Reading a nanobody's interface with FKBP1A

The target, the peptidyl-prolyl cis-trans isomerase FKBP1A: MGVQVETISSGDGRTFPKRGQTCVVHYTGMLEDGKKFDSSRDRNKPFKFTLGKQEVIRGWEEGVAQMSVGQRAKLIISPDYAYGATGHPGIIPPHATLVFDVELLKLE

The starting nanobody: QVQLVESGGGLVQPGGRLRLSCAASGFTKKIYGMQWYRQSPGTERELVAAISSSSGITDYGDSVKGRFTISRDNAKTTVYLEMNSLKPEDTATYYCSAEVGLRRYWGRGTQVTVSS

Folding the sequences together gives this model.
């Protein structure tokens, strides 16, 4: 249970986010059946969050920390690392496994 | 600016009751759901209770089921935690959190101390 990181495109293999750094990413979030529910690419605006402050779901905290700059990866996130038993009905079903296509653009 | 403000903590005897409140303000987007977490020194924050804003579906940590109840006031984006049959093990800082998309916001916490 947790997050699995499957590389789509390699990063530099050496520059990894540290606690306190801001991660700048593009992402597409999908349900397990492939249905898109959110995408920064559709908005043409990168998403930013600071690692280690629990500002995002746990699957992202742990998954993006394993990515190097420039890497694009699929994050497969179990419900307990995402929105759990409640979900957010109308958007995310209860007990949903989520798949994110995430590209780590840079650190700030 | 986004704020989550907890209140209602205090010192109470075992078997007692407390009601915590968390008021959300400054949110420009709809809150997906709100939660209560707690943390004792030397431990990780643990989920106590959660409620979905749209459906009212709730979830509880195993150690508090049947004793704690989460509820909300939809009109004011306020959530409550009714705590009954309190035990010394419930002593912790209680934090309110709110989710908007991927983002999770945290309050500063309110202390609950259960001791005889």
């Amino acid at each position: 249970m947790g997050v699995q990181v499957e590389t789509i495109s390699s990063g530099d293999g050496r520059t990894f986010p540290k606690r306190g750094q801001t991660c700048v990413v593009h992402y597409t979030g999908m349900l397990e059946d492939g249905k898109k529910f959110d995408s920064s690419r559709d908005r043409n605006k990168p998403f930013k969050f600071t690692l280690g402050k629990q500002e995002v779901i746990r699957g992202w905290e742990e998954g993006v920390a394993q990515m190097s700059v420039g890497q694009r990866a699929k994050l497969i996130i179990s419900p307990d690392y995402a929105y759990g038993a409640t979900g957010h009905p109308g958007i995310i079903p209860p007990h949903a496994t989520l798949v994110f296509d995430v590209e780590l653009l840079k650190l700030e | 600016q986004v704020q989550l403000v907890e209140s209602g903590g205090g010192l109470v005897q075992p078997g007692g009751r407390l009601r915590l409140s968390c008021a959300a303000s400054g949110f420009t987007k709809k809150i997906y759901g709100m939660q209560w977490y707690r943390q004792s020194p030397g431990t990780e924050r643990e989920l106590v209770a959660a409620i979905s804003s749209s459906s009212g579906i709730t979830d509880y940590g195993d150690s508090v089921k049947g004793r704690f109840t989460i509820s909300r006031d939809n009109a004011k984006t306020t959530v409550y935690l009714e705590m009954n049959s309190l035990k010394p093990e419930d002593t912790a800082t209680y934090y309110c959190s709110a989710e908007v998309g991927l983002r999770r916001y945290w309050g500063r916490g309110t202390q609950v101390t259960v001791s005889s």

The site includes a hydrophobic pocket formed by the target's Y27, F47, I57, W60 and F100. The binder's CDR3 reaches into it and runs beside target residues Q54 and E55, while CDR1 and CDR2 meet the target loop around A85 to I92. Residues are numbered sequentially along each chain, without an antibody numbering scheme. All structures and binding outcomes here come from computation, and none has been measured. Each trial changes the best design so far, initially the starting nanobody.

What does S54V do in CDR2, where serine hydrogen-bonds to the backbone of target P89? Result: a predicted loss. Valine has no hydroxyl for that bond and only grazes P89. Its branched, nonpolar shape may suit this spot poorly.

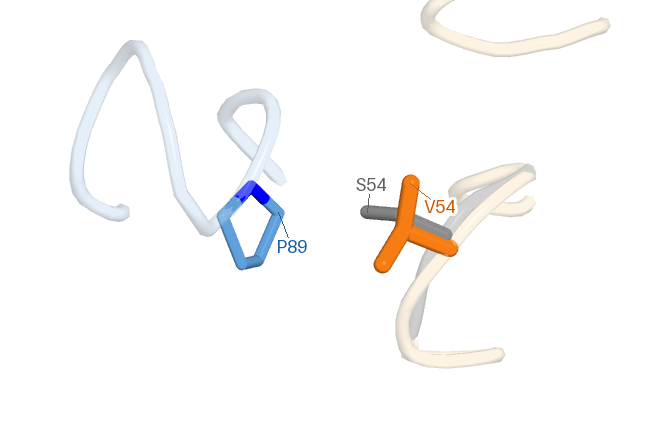
S54V beside target P89, with the old side chain gray, the new one orange and target residues blue. These views use one predicted model apiece and draw its polar contacts as dashes; the text follows the consensus of the predictions, so the two can differ.

How do E99D and R103T fare in CDR3? E99 touches target Y83 and hydrogen-bonds to H88; R103 lies against target F47 and bonds to the K48 backbone. Result: the pair is predicted to be damaging. D99 keeps both partners, but T103 only brushes F47 and E55, and binder L102 loses target I57. Threonine may be too short, though neither change is tested alone.

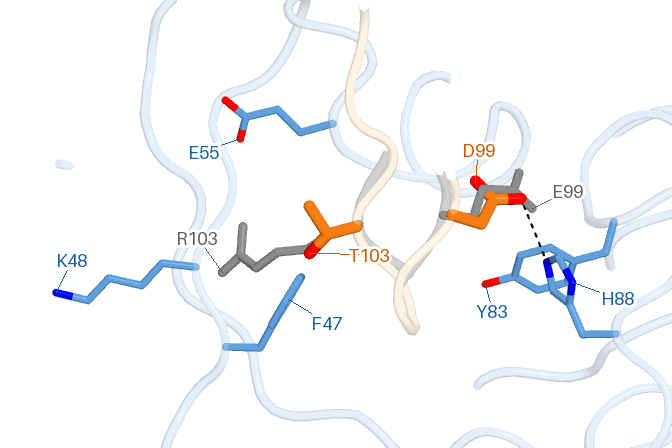
E99D and R103T with target F47, K48, E55, Y83 and H88.

What about L102W with R104S? L102 sits in the pocket against target Y27, I57, W60 and F100, and R104 pairs backbone to backbone with target E55. Result: a large predicted loss, with no reliable placement of the binder. Tryptophan may crowd the pocket, but serine could also contribute.

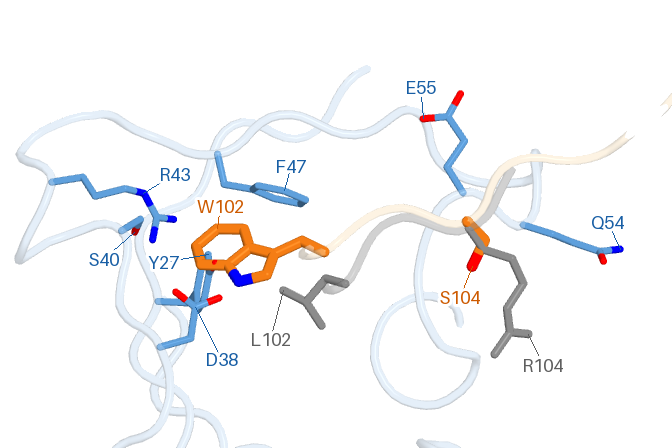
L102W and R104S laid onto the earlier design's pose, with target Y27, F47, Q54 and E55.

What follows from Y32T and L102R, which again alters the pocket residue? In CDR1, Y32 touches target H88 and I91, and its backbone bonds to H88. Result: the pair is predicted to be tolerated, without improvement, and is not kept. R102 contacts target Y27, F37, F47 and F100 and forms a salt bridge with D38, while binder R103 gains one with E55. These may offset losses: T32 retains only contact with H88, and links to target Y83, T86 and P89 disappear.

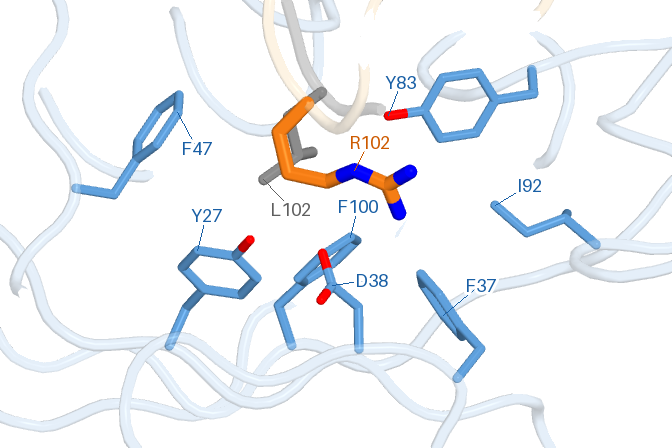
L102R among target Y27, F37, D38, F47 and F100.

How does Y32I combine with S52W, which replaces a CDR2 serine lightly touching target G87, H88 and P89? Result: a large predicted loss, and the binding arrangement becomes uncertain. A bulky indole may not fit against this loop, although the isoleucine's share is unknown.

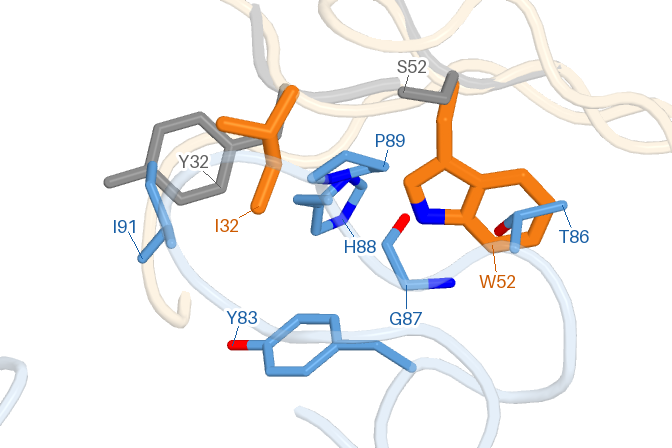
S52W and Y32I laid onto the earlier design's pose, with target G87, H88, P89 and I91.

What does R104K do to a residue that holds target E55 through its backbone? Result: a predicted gain, and K104 is carried forward. Lysine keeps both the positive charge and the backbone bond, so the contacts do not explain the improvement.

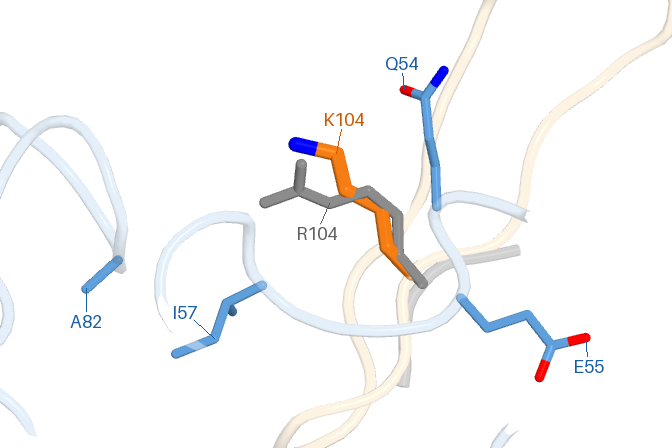
R104K near target Q54, E55 and I57.

What happens when R103K and K104R swap these neighbors, which lie along target F47, K48 and E55? Result: the swap is predicted to be severely damaging, leaving no dependable pose. This variant is simply the starting design with R103K, which points to the lysine at 103. Positive charge alone apparently cannot stand in for arginine's flat, hydrogen-bonding guanidinium group.

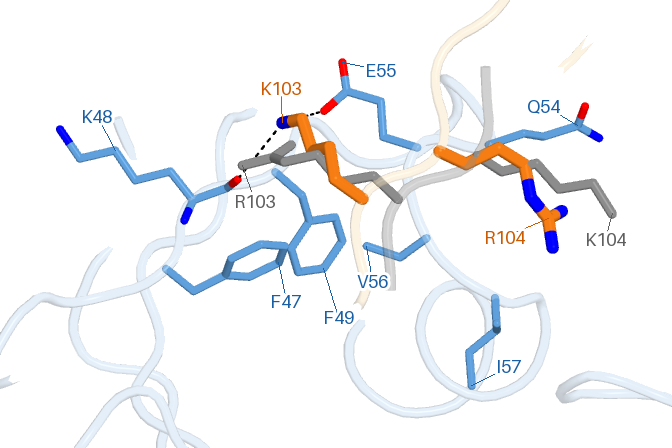
R103K and K104R with target F47, K48 and E55.

What is the effect of G101I, at a CDR3 glycine whose backbone bonds to target Y83? Result: a large predicted loss, with the binder's position unresolved. There may be no room for a side chain, or the loop may need a bend that glycine makes most easily.

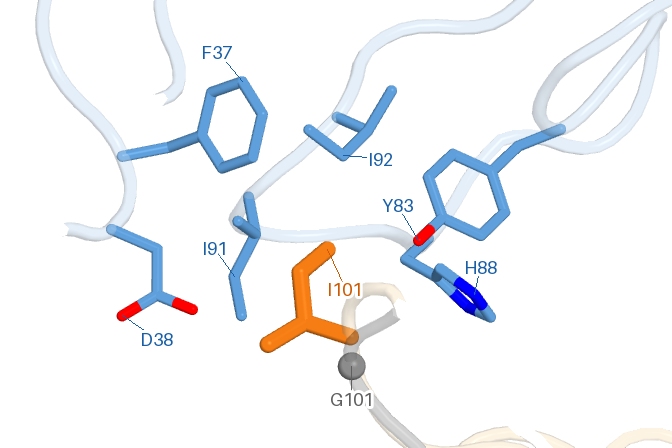
G101I amid target F37, Y83, H88 and I91.

How does G101Q fare at the same spot, together with A50S at a CDR2 alanine that grazes target T86? Result: another large predicted loss, again without a trustworthy pose. A50S is not tested separately, but this outcome fits a need for glycine at 101.

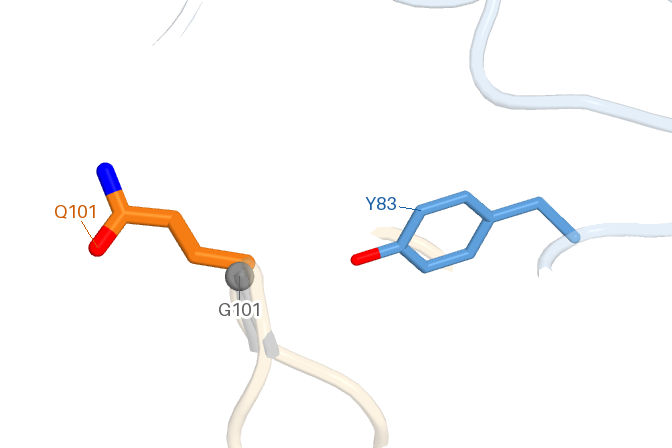
G101Q next to target Y83.

What do S55M and R103M do? S55 in CDR2 rests against target P89, and R103 spans target F47 and K48. Result: a predicted loss. M55 still touches P89 and M103 meets F47 and E55, but the K48 bond goes, as does binder S54's bond to P89. New contacts, including a salt bridge from binder E44 to target R58, seem not to compensate. Methionine offers length without arginine's polar tip.

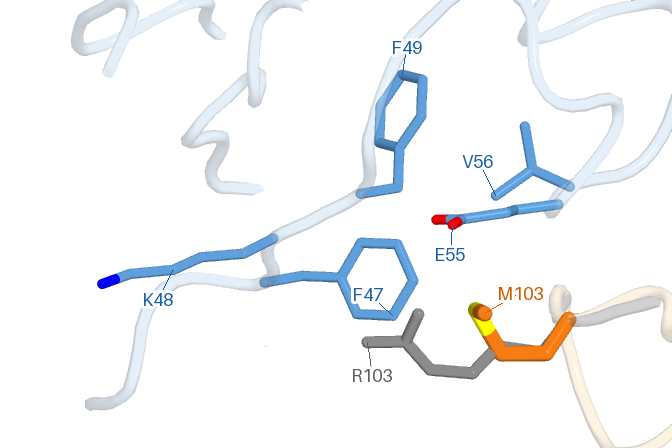
R103M with target F47, K48 and E55.

What comes of R103Y with K104A, along that same stretch of target F47, K48 and E55? Result: a large predicted loss, and no convincing complex emerges. Both positive charges near acidic E55 are removed, which may matter, but the two effects cannot be separated here.

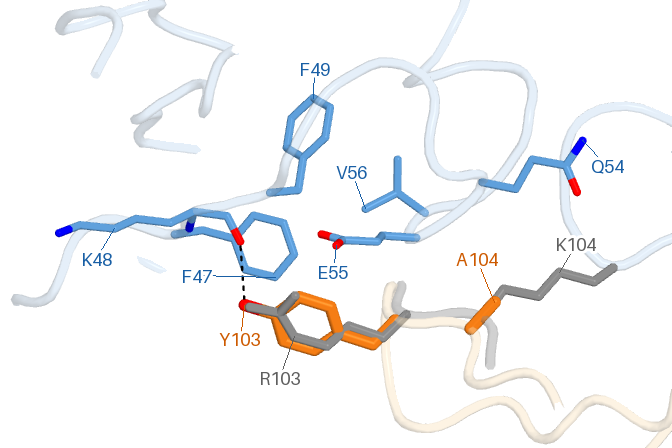
R103Y and K104A near target F47, K48 and E55.

How do Y32S and S55E affect the loop contacts, where Y32 touches target H88 and I91 and S55 touches P89? Result: essentially no predicted change, and neither is kept. S32 retains H88, while E55 of the binder makes no lasting contact. Binder S52 now meets P89 as S54 loses its bond there, suggesting that this edge can rearrange.

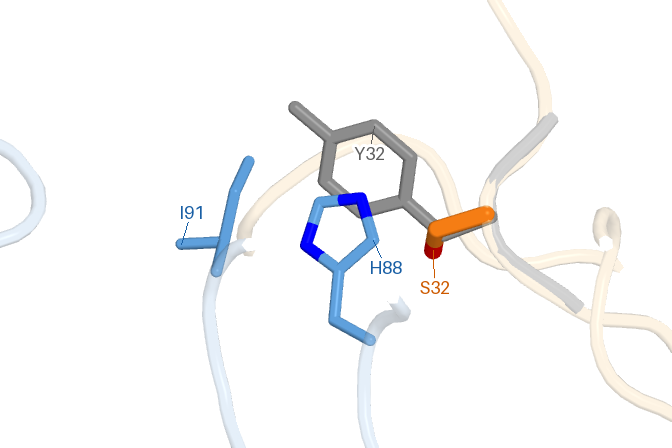
Y32S beside target H88 and I91.

What does S54E do in place of the serine bonded to target P89? Result: it is predicted to be tolerated but brings no gain, so serine stays. Glutamate has no consistent target contact. The bond therefore looks dispensable, and valine's earlier cost probably reflects something more, perhaps its shape or nonpolar surface.

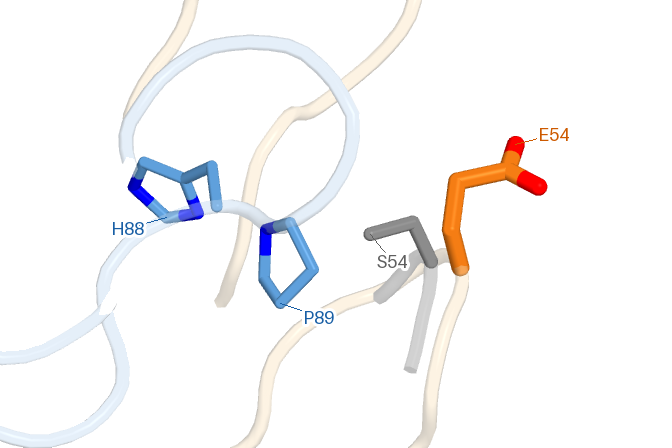
S54E near target H88 and P89.

What about K30R and L102V? K30 in CDR1 has no stable target contact; L102 occupies the pocket and pairs backbones with target I57. Result: the pair is predicted to be advantageous, and both changes are kept. R30 also stays clear of the target. V102 keeps the backbone bond, W60 and F100, trading side-chain contact with target Y27 and I57 for F47. Binder R103 gains a salt bridge with E55, and K104 reaches target V56. The smaller valine may let CDR3 settle closer, though R30 could contribute.

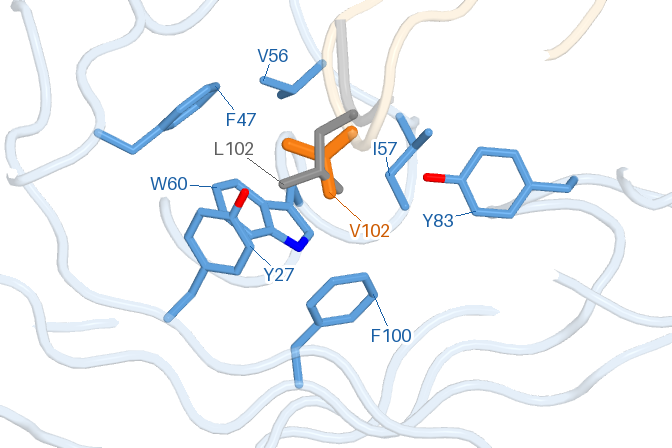
L102V among target Y27, F47, I57, W60 and F100.

How does V102N fare where valine touches target F47, W60 and F100? Result: a large predicted loss, with no reliable binding geometry. A short polar amide is probably stranded among these aromatic rings. Arginine, tolerated earlier alongside Y32T, has a long hydrocarbon stem and could reach target D38.

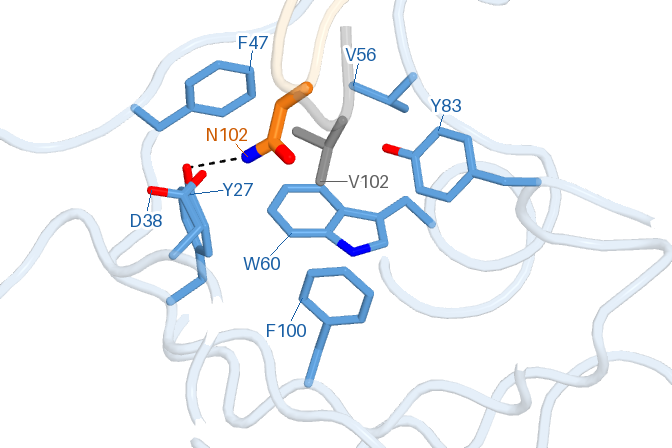
V102N among target F47, W60 and F100.

What happens with G33Q and E99T? G33 in CDR1 only skims target H88, while E99 touches target Y83 and bonds to H88. Result: a large predicted gain, and both are carried forward. Q33 nestles against Y83 and G87, bonding to their backbones and to T86. T99 keeps Y83 but gives up the H88 bond. Binder S52 gains target T86 and V102 gains target I57, while Y32 loses I91. Glutamine's amide plausibly satisfies the loop's polar groups, and the shorter threonine may make room, so the credit belongs to the pair.

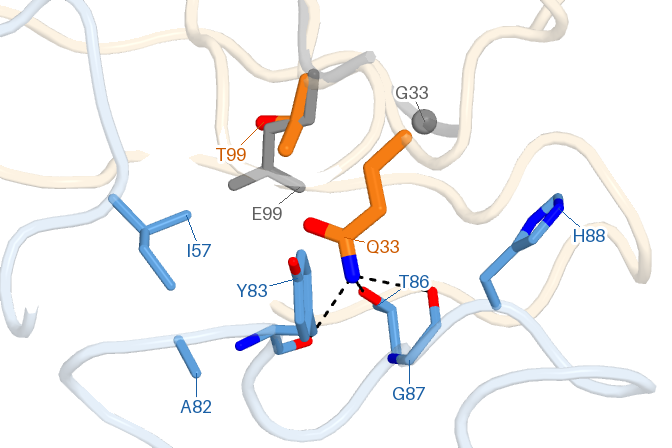
G33Q and E99T with target Y83, T86, G87 and H88.

What do S55D and V102L do, with S55 against target P89 and V102 against target F47, I57, W60 and F100? Result: a predicted loss. D55 keeps P89, and leucine adds target Y27. However, binder Y32 loses its H88 bond and Q33 fits less closely against Y83 and G87. Either change might shift the binder enough to loosen CDR1.

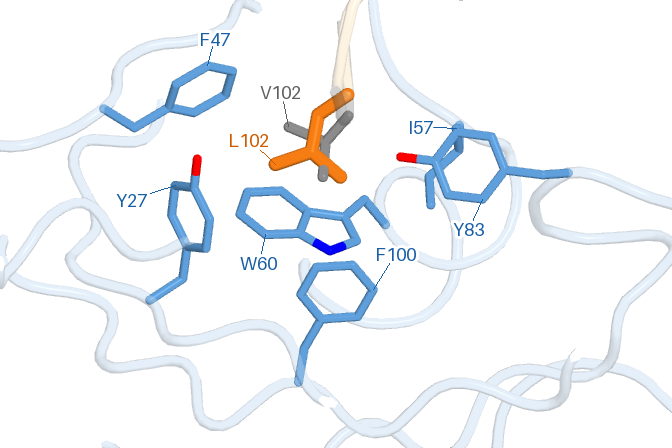
V102L with target Y27, F47, I57, W60 and F100.

How do S54W and D59N fare in CDR2? S54 now bonds to target H88 as well as P89, and D59 touches target A85. Result: they are predicted to be damaging. N59 keeps A85, but W54 finds no steady partner. Binder Y32 gains target I92, while Q33 trades its T86 bond for simple contact and loosens from Y83 and G87. Disturbing that network is a likely cost, whichever change causes it.

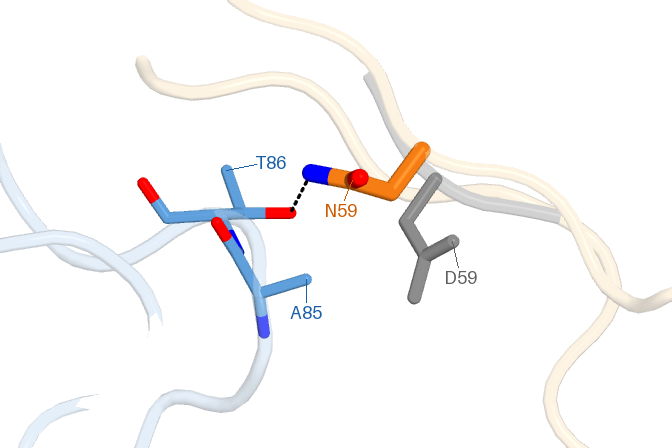
D59N beside target A85 and T86.

What does R103Y do alone, where arginine touches target F47, bonds to the K48 backbone and forms a salt bridge with E55? Result: a predicted loss. Tyrosine meets F47 and hydrogen-bonds to E55, but the K48 bond and the charge pairing are gone, which probably explains the cost. The pose survives, hinting that K104A contributed earlier, though the surrounding design has since changed.

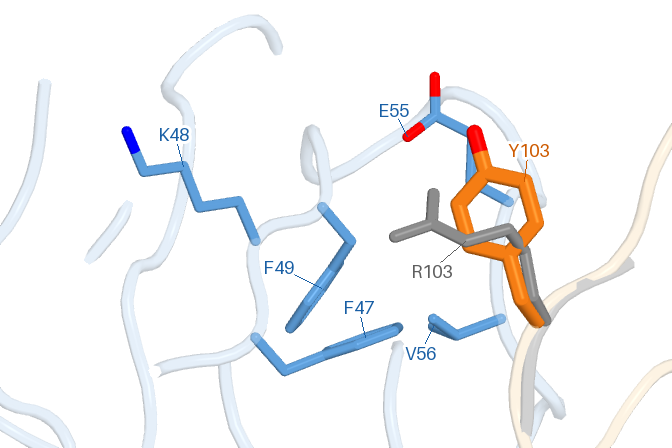
R103Y with target F47, K48 and E55.

The best design overall carries K30R, G33Q, E99T, L102V and R104K. It shows a large predicted gain over the start and a confidently modelled interface, in which R30 now touches target H88.

Its sequence: QVQLVESGGGLVQPGGRLRLSCAASGFTKRIYQMQWYRQSPGTERELVAAISSSSGITDYGDSVKGRFTISRDNAKTTVYLEMNSLKPEDTATYYCSATVGVRKYWGRGTQVTVSS

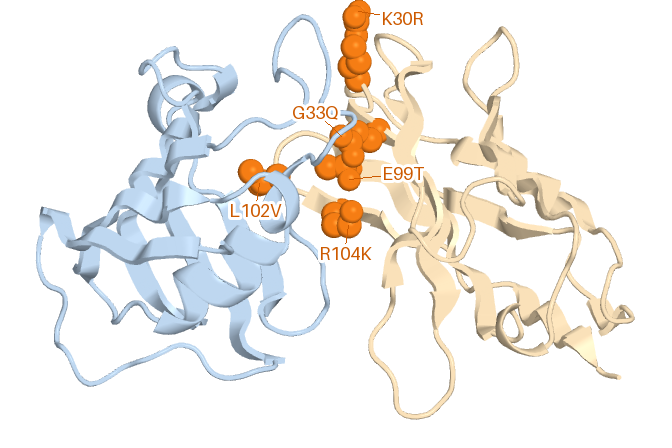
The whole final complex, with the target pale blue, the binder pale orange and the side chains that differ from the start as orange spheres.

For this target, the predictions favor a CDR3 with glycine at 101 beside target Y83 and a compact hydrophobic residue at 102 in the aromatic pocket, best seen with valine alongside R30. They favor arginine at 103, linking target F47, K48 and E55, and lysine over arginine at 104. Framework W106 adds a hold on target Q54. On the other side, they favor glutamine at 33 paired with threonine at 99, engaging target Y83, T86 and G87.

Binder positions 32, 54 and 55 appear more forgiving, although none of their replacements is part of a predicted gain. The predictions argue against a side chain at 101, a short polar residue at 102, replacing R103, and valine at 54. Tryptophan at 52, 54 or 102 also looks unfavorable, with less certainty because each came with a second change.